Design review of a minibinder against SecB

The site on the protein-export protein SecB, from Alphaproteobacteria, posed a mixed chemical problem. A binder had to satisfy the backbone hydrogen-bonding groups of a strand while accommodating aromatic, aliphatic and charged side chains along it and on a nearby helix. The starting point was a 63-residue minibinder.

Target sequence: MSDQMSNGAEQQQTSSLPMHVLAQYVKDFSFENPNAPQSLLPNQPQPQVNIGVDVQGQKVGDDIYELTLNLRCEARQGESVAFLVELAYGALFQFPGLPEEHHRPVLMIEGARMIFPFARAIISSATREGGFPPLMINPIDFAELYHRQSAEQAAPQQPPF

Starting binder: MVFDDPNFTYTFRVAGFEVRVRVRGNRYRIRTRLLSLNPRYVRLIVLLSRRDGRYVLRVYVIR

Modelled complex:
């Protein structure tokens, strides 16, 4: 059965989602294990990982947009830091034939979805090379993130009480 | 590339990027700056690992 090939080629998505990736690159990447070698000993508690996600987009040239996916991972063993990893993963996009009012949501949502697996793989590789089990970041709902960030910028003008 | 010094800074250019790698003990940072846009797709991946007291820098330019 080959229905999937026909459906993929005939959906309106091919005419309404023209997103061209021009480049992807590590922009800024840091890894730290401040309490080595103790953090690597087998008697340490299981690390608790806090993950921060931030997405930034900007126009950088003739209808060229840069998306930056910022991933910040802090792992703790009790009160002690096991590792800190920060990644700014960048990509350049064009949206030929897409109305301008759709450029930012498509960049921030669809662009982020596209590049996230590559950024996740870099962090997984870095944590493994640092002597820890590979950190695999769970999927992120970039649409929800985009809408939440938009709502926060429209913060109320009323006093807090 | 292979580095024996646990404290170094190394800067180079590849595929329209300037890449700077800084290692200080148990921490490292890789920073890039786009110098020129390539008309064909490129993905730049820069990885650093430590093996046998040495730092191995791997740079991938994927088209």

Nothing here was measured; every structure and outcome was a computed prediction.

In the starting model, the binder's fourth and fifth strands formed backbone hydrogen bonds along the target's Leu22 to Phe31, and the fifth also reached the target's helical Phe118 and Glu129. A script chose the mutations, all in the binder, and each mutant was built on and compared with the running best.

The first mutant changed tyrosine 41 to glycine. This loop tyrosine had rested against the target's Val21, Leu22 and Ala23 and hydrogen-bonded to its Gln24. With this mutation, interaction with the target was predicted to be disfavoured. Glycine made a backbone hydrogen bond to target Leu22, and nearby binder residues found new nonpolar contacts, but these apparently could not replace the ring and its hydroxyl.

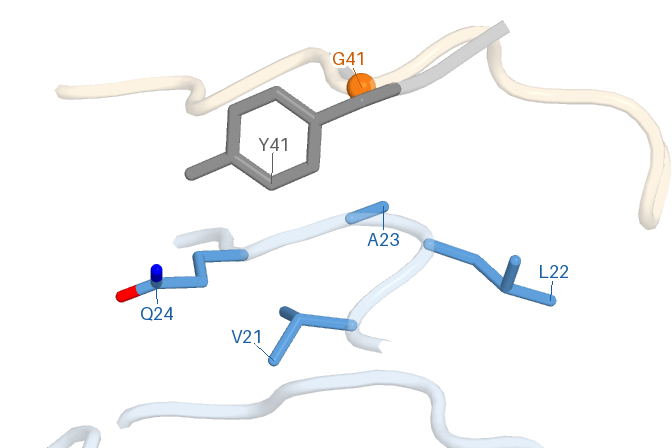
Tyrosine 41 to glycine, with the old side chain in gray, the new residue in orange and target Val21, Leu22, Ala23 and Gln24 in blue. These views use one predicted model apiece and draw its polar contacts as dashes; the text follows the consensus of the predictions, so the two can differ.

The next mutant combined tyrosine 41 to glycine with arginine 20 to glutamate and arginine 22 to glutamate. Neither arginine, both on the third strand, had a lasting target contact. The combination was likely a setback. The glutamates made no steady contact either, and Gly41 again bonded to the backbone of target Leu22. Reversing these charges did not appear to offset the missing ring.

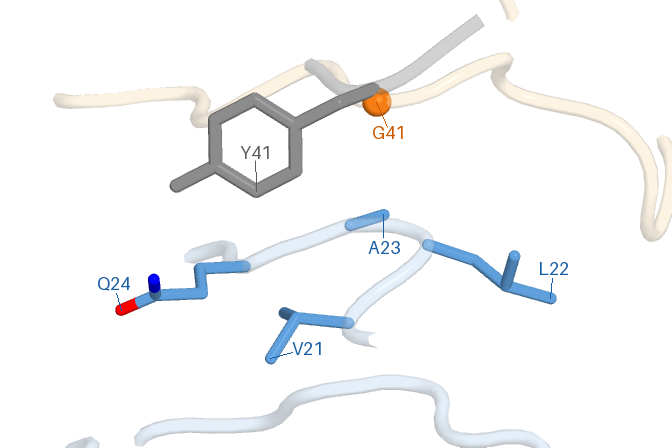
Tyrosine 41 to glycine, beside target Val21 to Gln24.

Arginine 22 to glutamate then came with arginine 40 to aspartate and serine 49 to alanine. In the binder, Arg22 had no steady partner, loop residue Arg40 grazed target Leu22, and fifth-strand Ser49 lay against target Glu129. All told, this mutant was predicted to bind more strongly, and it became the running best. Contacts at those positions were unchanged, while binder Asn26 engaged target Asn33 more closely. Reduced repulsion within the arginine-rich binder may have helped, but no mutation could be credited alone.

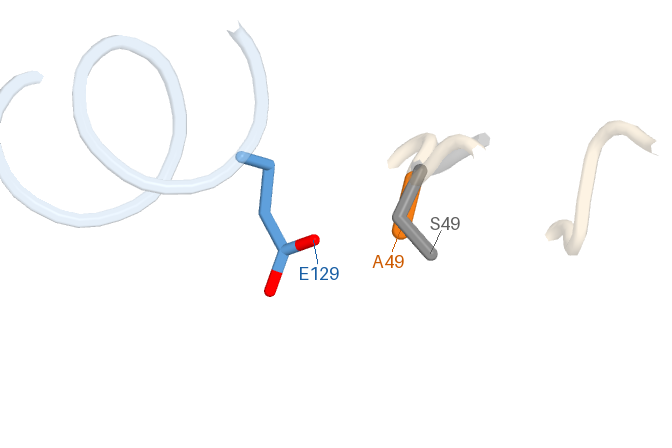
Serine 49 to alanine, beside target Glu129.

Proline 39 to leucine, tyrosine 41 to glycine and isoleucine 45 to valine followed. The loop proline had no steady contact, the tyrosine covered target Val21 to Gln24, and the fifth-strand isoleucine met target Tyr89 and Ile122. Predicted affinity worsened greatly. The binder could no longer be placed reliably, perhaps because two packing side chains had shrunk together.

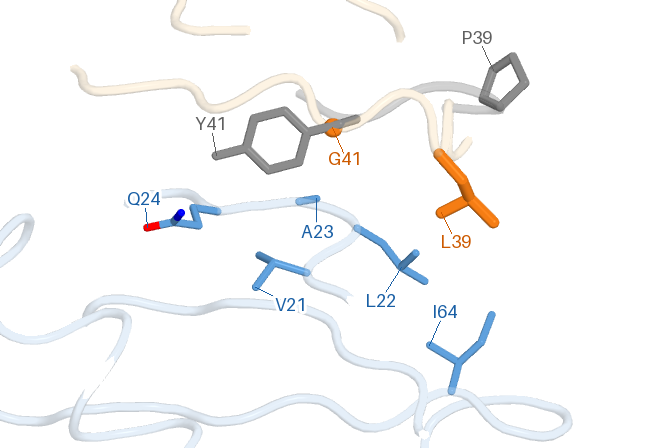
Tyrosine 41 to glycine and proline 39 to leucine, near target Val21 to Gln24 and Ile64.

Another mutant joined glutamate 18 to arginine and tyrosine 60 to glutamate with tyrosine 41 to glycine. Of the old residues, only Tyr41 had consistently touched the target. Under these mutations, the modelled interaction was strongly disfavoured. The new charges, on the third and sixth strands, found no target partner, and Gly41 offered just its backbone bond to target Leu22. The lost ring was the most visible suspect.

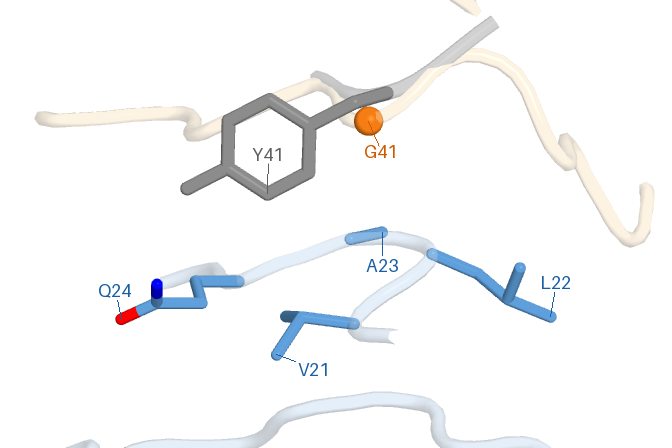
Tyrosine 41 to glycine, with target Val21, Leu22, Ala23 and Gln24.

Next came tyrosine 28 to valine, isoleucine 30 to methionine and isoleucine 45 to leucine. The first two positions, on the fourth strand, had paired with the target backbone and between them covered its Phe29 and Phe31; the third met its Tyr89 and Ile122. The set was likely a major setback. No dependable bound arrangement emerged. Removing an aromatic ring and two strand-favouring isoleucines may have weakened both packing and pairing.

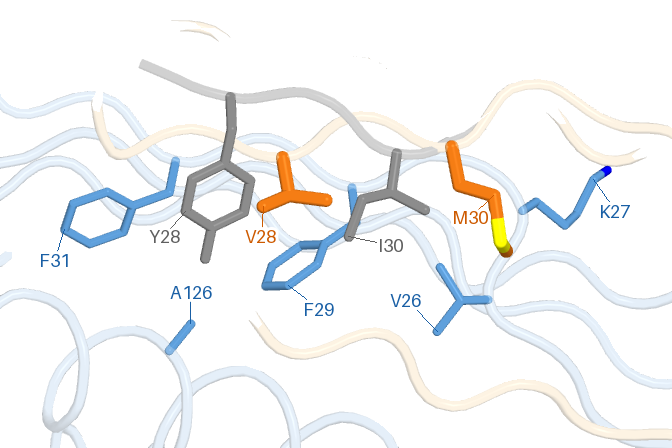
Tyrosine 28 to valine and isoleucine 30 to methionine, near target Phe29, Phe31 and Ala126.

Isoleucine 30 to threonine was tried with leucine 48 to tyrosine and alanine 49 to valine. The isoleucine had lain against target Phe29, while the alanine touched target Glu129 and the leucine only skimmed it. Overall, the mutant was expected to bind far more weakly. Its position on the target was uncertain. A polar hydroxyl beside a phenylalanine, or extra bulk near the helix, could have been responsible.

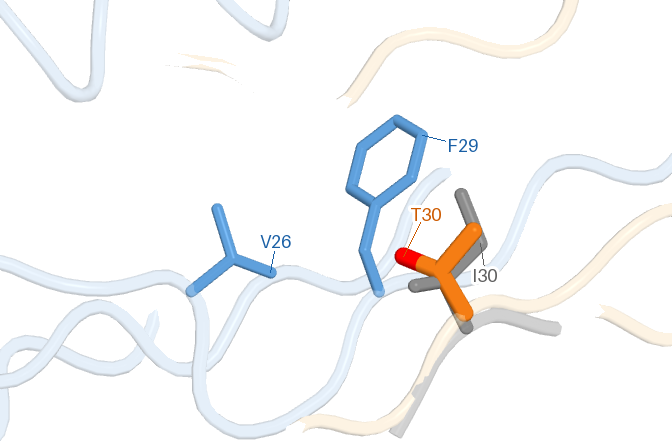
Isoleucine 30 to threonine, beside target Val26 and Phe29.

Tyrosine 41 to glycine was then made alone in the running best, where the ring still spanned target Val21 to Gln24. Computed affinity fell sharply. Glycine bonded to the backbone of target Leu22, and binder Leu34, Leu37 and Pro39 gained contacts, while binder Asn26 lost its packing against target Asn33. Here the tyrosine's removal was enough for a large loss, suggesting that it anchored this end of the interface.

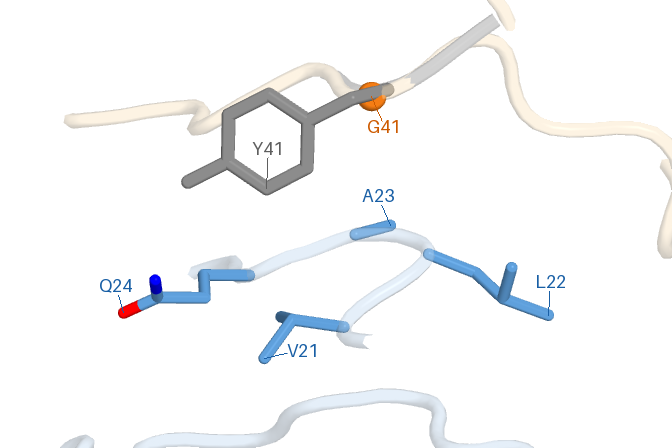
Tyrosine 41 to glycine, facing target Val21 to Gln24.

The following mutant carried arginine 29 to glutamine, arginine 31 to threonine and tyrosine 41 to isoleucine. Binder Arg29 had formed a salt bridge with target Asp28 and touched target Ser30, Arg31 leaned on the same aspartate, and Tyr41 occupied its usual patch. Under these changes, binding was predicted to be heavily disfavoured. No trustworthy complex resulted. Plausible causes were the loss of positive charge beside the aspartate and isoleucine's lack of a ring or hydroxyl.

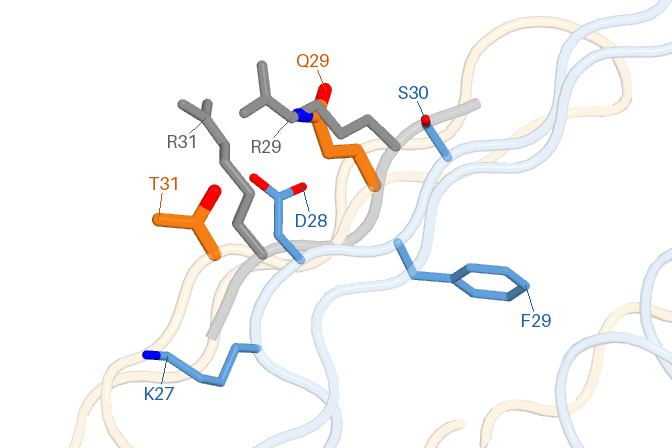
Arginine 29 to glutamine and arginine 31 to threonine, along target Lys27 to Ser30.

Arginine 27 to proline, leucine 34 to isoleucine and arginine 50 to lysine came together. The first position had rested on target Glu32, and the others brushed target Leu92 and Glu129, respectively. These mutations were likely a severe setback. The binding geometry was left unresolved. Proline lacks an amide hydrogen and constrains the backbone, so it may have distorted the fourth strand, though it was not tested alone.

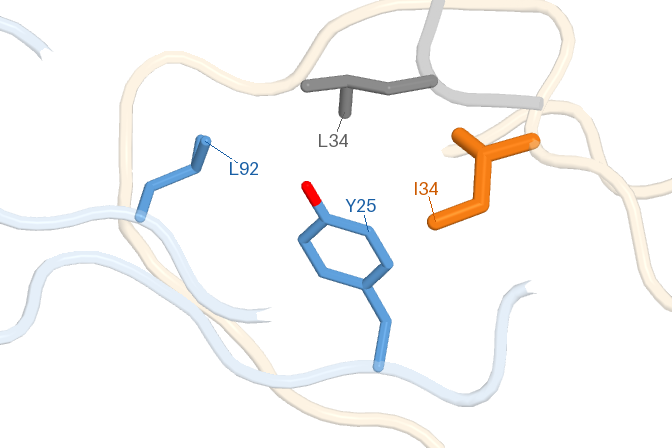
Leucine 34 to isoleucine, near target Tyr25 and Leu92.

Proline 39 to leucine and isoleucine 45 to valine returned, now with arginine 58 to leucine. The proline had no steady partner, the isoleucine met target Tyr89 and Ile122, and the sixth-strand arginine just reached target Glu129. All told, the mutant bound more strongly in the prediction and became the running best. Binder Leu39 brushed target Leu22 and Ala23, Val45 kept target Ile122, and Leu58 made no lasting contact. Binder Leu34 settled against target Leu92, and Leu37 against target Val60 and Ile64. This wider nonpolar footprint may have outweighed the packing lost at target Tyr89 and Asn33.

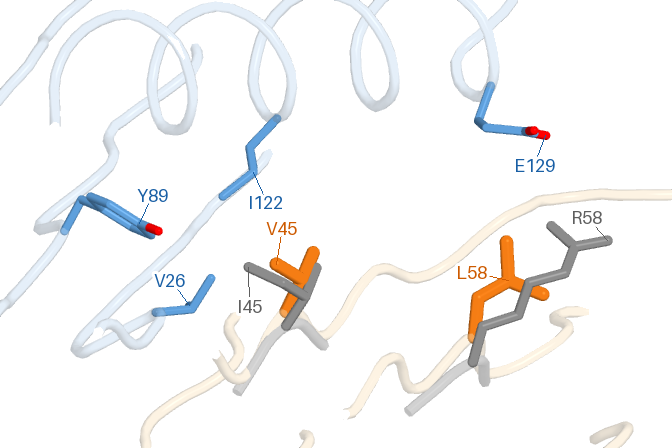
Isoleucine 45 to valine and arginine 58 to leucine, with target Val26, Tyr89, Ile122 and Glu129.

Valine 23 to alanine altered a third-strand residue with no steady target contact. Predicted affinity improved, and the mutation was carried forward. The alanine had no steady contact either, but binder Arg50 gained a backbone hydrogen bond with target Glu129 while binder Asn26 lost a hydrogen bond to target Asn33. The contacts did not clearly explain the gain; a small adjustment of the binder's sheet was one possibility.

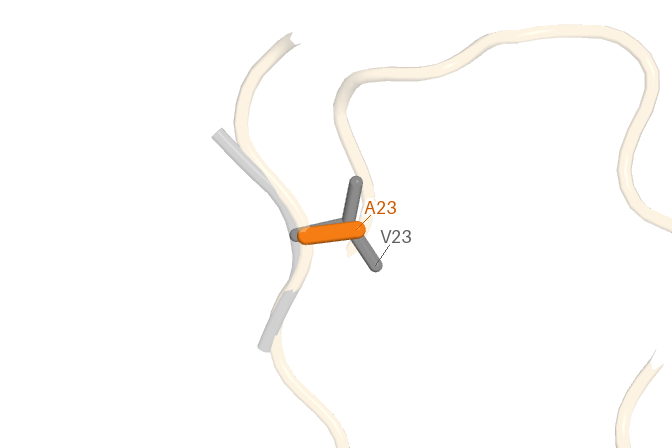
Valine 23 to alanine, with no target residue near enough to draw.

Aspartate 40 to glycine, arginine 43 to glutamate and arginine 51 to lysine followed. The aspartate had grazed target Leu22, binder Arg43 lay across target Gln24 and Phe118, and binder Arg51 formed a salt bridge with target Glu129. In this mutant, the interaction was expected to be disfavoured. Gly40 kept the faint contact, Glu43 scarcely reached the arginine's partners, and Lys51 lost the bridge. Binder Leu34 also loosened from target Leu92. Arginine's reach may have mattered at either fifth-strand position.

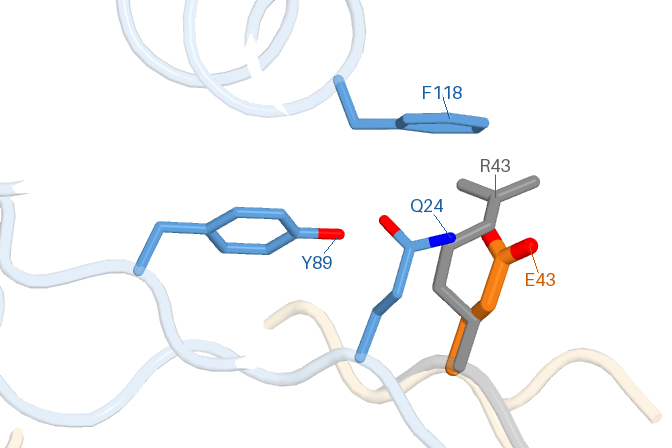
Arginine 43 to glutamate, near target Gln24, Tyr89 and Phe118.

Tyrosine 41 to glycine was next applied alone to this running best, in which the ring retained its contacts with target Val21 to Gln24. It was likely a large setback. This time the binder had no reliable placement, suggesting that the contacts gained nearby still depended on the tyrosine.

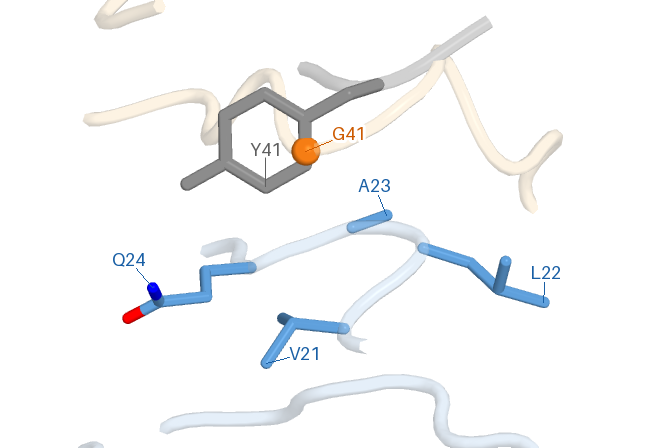
Tyrosine 41 to glycine, alongside target Val21 to Gln24.

Valine 42 to phenylalanine, arginine 43 to glycine and leucine 44 to tryptophan changed consecutive fifth-strand residues. This stretch had paired with the backbone of target Gln24 and Val26 and touched target Tyr25 and Phe118. Taken together, the mutations were predicted to make binding much weaker. The binder shifted and those backbone bonds disappeared, although Trp44 still met target Tyr25. Bulky rings flanking a flexible glycine probably prevented close strand pairing.

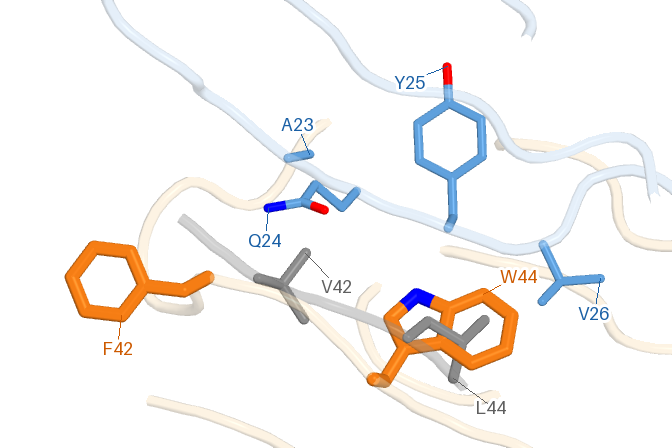
Leucine 44 to tryptophan and valine 42 to phenylalanine, along target Ala23 to Val26.

Arginine 31 to phenylalanine replaced a fourth-strand side chain that leaned on target Asp28. Computed affinity was roughly maintained, and the running best kept its arginine. The ring touched the same aspartate, which suggested that this position did not need a positive charge.

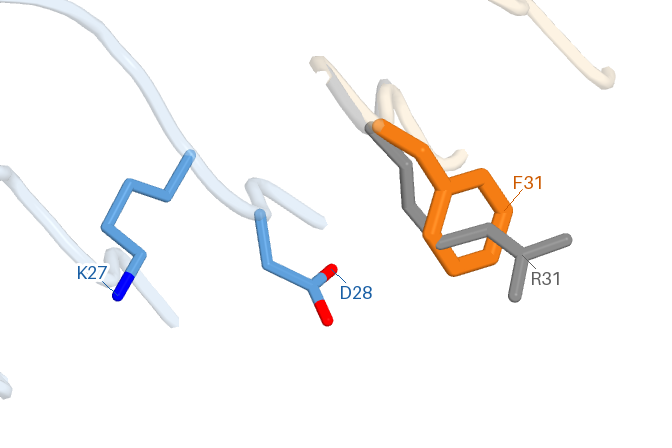
Arginine 31 to phenylalanine, beside target Lys27 and Asp28.

Arginine 43 to leucine came with leucine 47 to aspartate and alanine 49 to lysine. The arginine had covered target Gln24 and Phe118, the leucine lightly touched target Phe29, Ser125 and Glu129, and the alanine met that glutamate. With these mutations, the predicted interaction was strongly disfavoured. Binder Leu43 and Lys49 kept their predecessors' partners, but Asp47 lost contact. Backbone bonds to target Val26 and Asn33 and packing against its Ile122 also went, despite a new bond to its Leu22. Aspartate, charged and poorly suited to strands, may have unsettled the pairing.

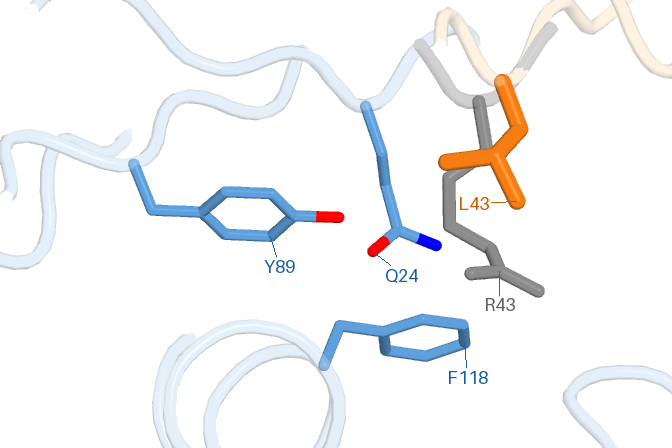
Arginine 43 to leucine, near target Gln24, Tyr89 and Phe118.

Tyrosine 28 to isoleucine, tyrosine 41 to phenylalanine and valine 42 to tyrosine were combined. The old residues had contacted, respectively, target Phe29 and Phe31, target Val21 to Gln24, and the backbone of target Gln24. The combination was likely a substantial setback. Binder Ile28 preserved its position's contacts, and Tyr42 kept the backbone bond and reached target Val21. Phe41 lay against target Ala23 and Tyr25, without the hydrogen bond to target Gln24. The missing hydroxyl or crowding by the neighbouring ring could have contributed, as could contacts lost at target Leu92 and Glu129.

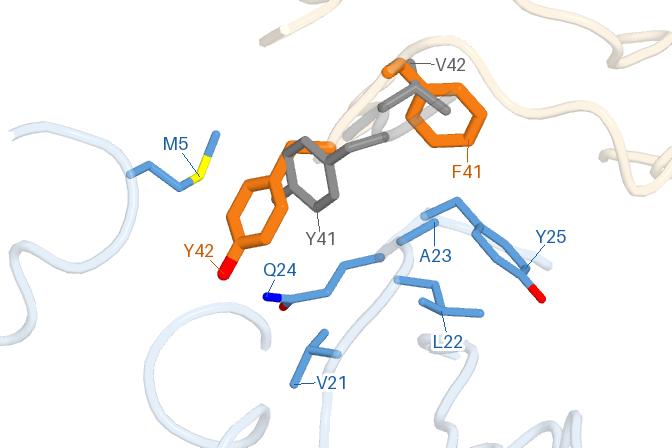
Tyrosine 41 to phenylalanine and valine 42 to tyrosine, near target Val21 to Tyr25.

Arginine 31 to aspartate was tried with leucine 37 to isoleucine and valine 46 to tyrosine. The arginine had touched target Asp28, the loop leucine sat against target Val60 and Ile64, and the valine skimmed target Val26 and Phe29. All told, the mutant was predicted to bind far more weakly. No credible placement was found. Repulsion between aspartates, altered loop packing and an oversized tyrosine were all possible causes.

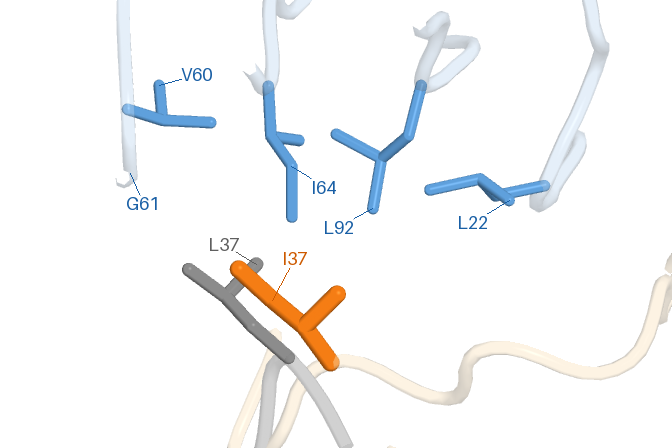
Leucine 37 to isoleucine, near target Leu22, Val60, Ile64 and Leu92.

The best design overall was the one produced by valine 23 to alanine. It also carried arginine 22 to glutamate, proline 39 to leucine, arginine 40 to aspartate, isoleucine 45 to valine, serine 49 to alanine and arginine 58 to leucine. It was predicted to bind far better than the start, with a confidently modelled interface.

Final binder: MVFDDPNFTYTFRVAGFEVRVEARGNRYRIRTRLLSLNLDYVRLVVLLARRDGRYVLLVYVIR

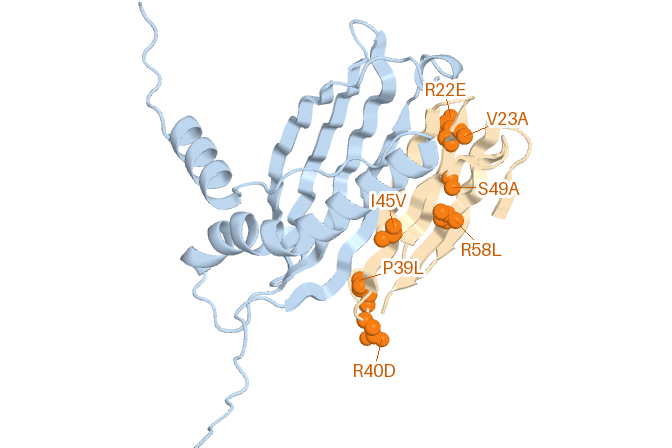
The final complex, with the target pale blue, the binder pale orange and side chains that differ from the start as orange spheres.

The predictions favoured a binder that paired its backbone along the target's Gln24 to Asn33, through binder positions 26, 28, 30, 32, 42 and 44. The clearest side-chain preference was tyrosine at binder position 41, covering target Val21 to Ala23 and hydrogen-bonding to target Gln24. On weaker evidence from combined mutations, they favoured aromatic or aliphatic residues at 28 and 30 over target Phe29 and Phe31, leucines at 34 and 37 against target Leu92, Val60 and Ile64, leucine at 44 against target Tyr25, and valine or isoleucine at 45 against target Ile122. Arginines at binder positions 29, 43 and 51 suited target Asp28, Phe118 and Glu129, respectively. Position 31 accepted arginine or phenylalanine, and alanine was preferred to valine at 23.

The predictions consistently disfavoured glycine at binder position 41. Mutants that put proline, glycine or aspartate into the pairing strands, or large rings at 42, 44, 46 or 48, also fared badly, though always with other mutations present. The predicted gains came from changes around and away from the paired segment that left Tyr41 and the strand pairing in place.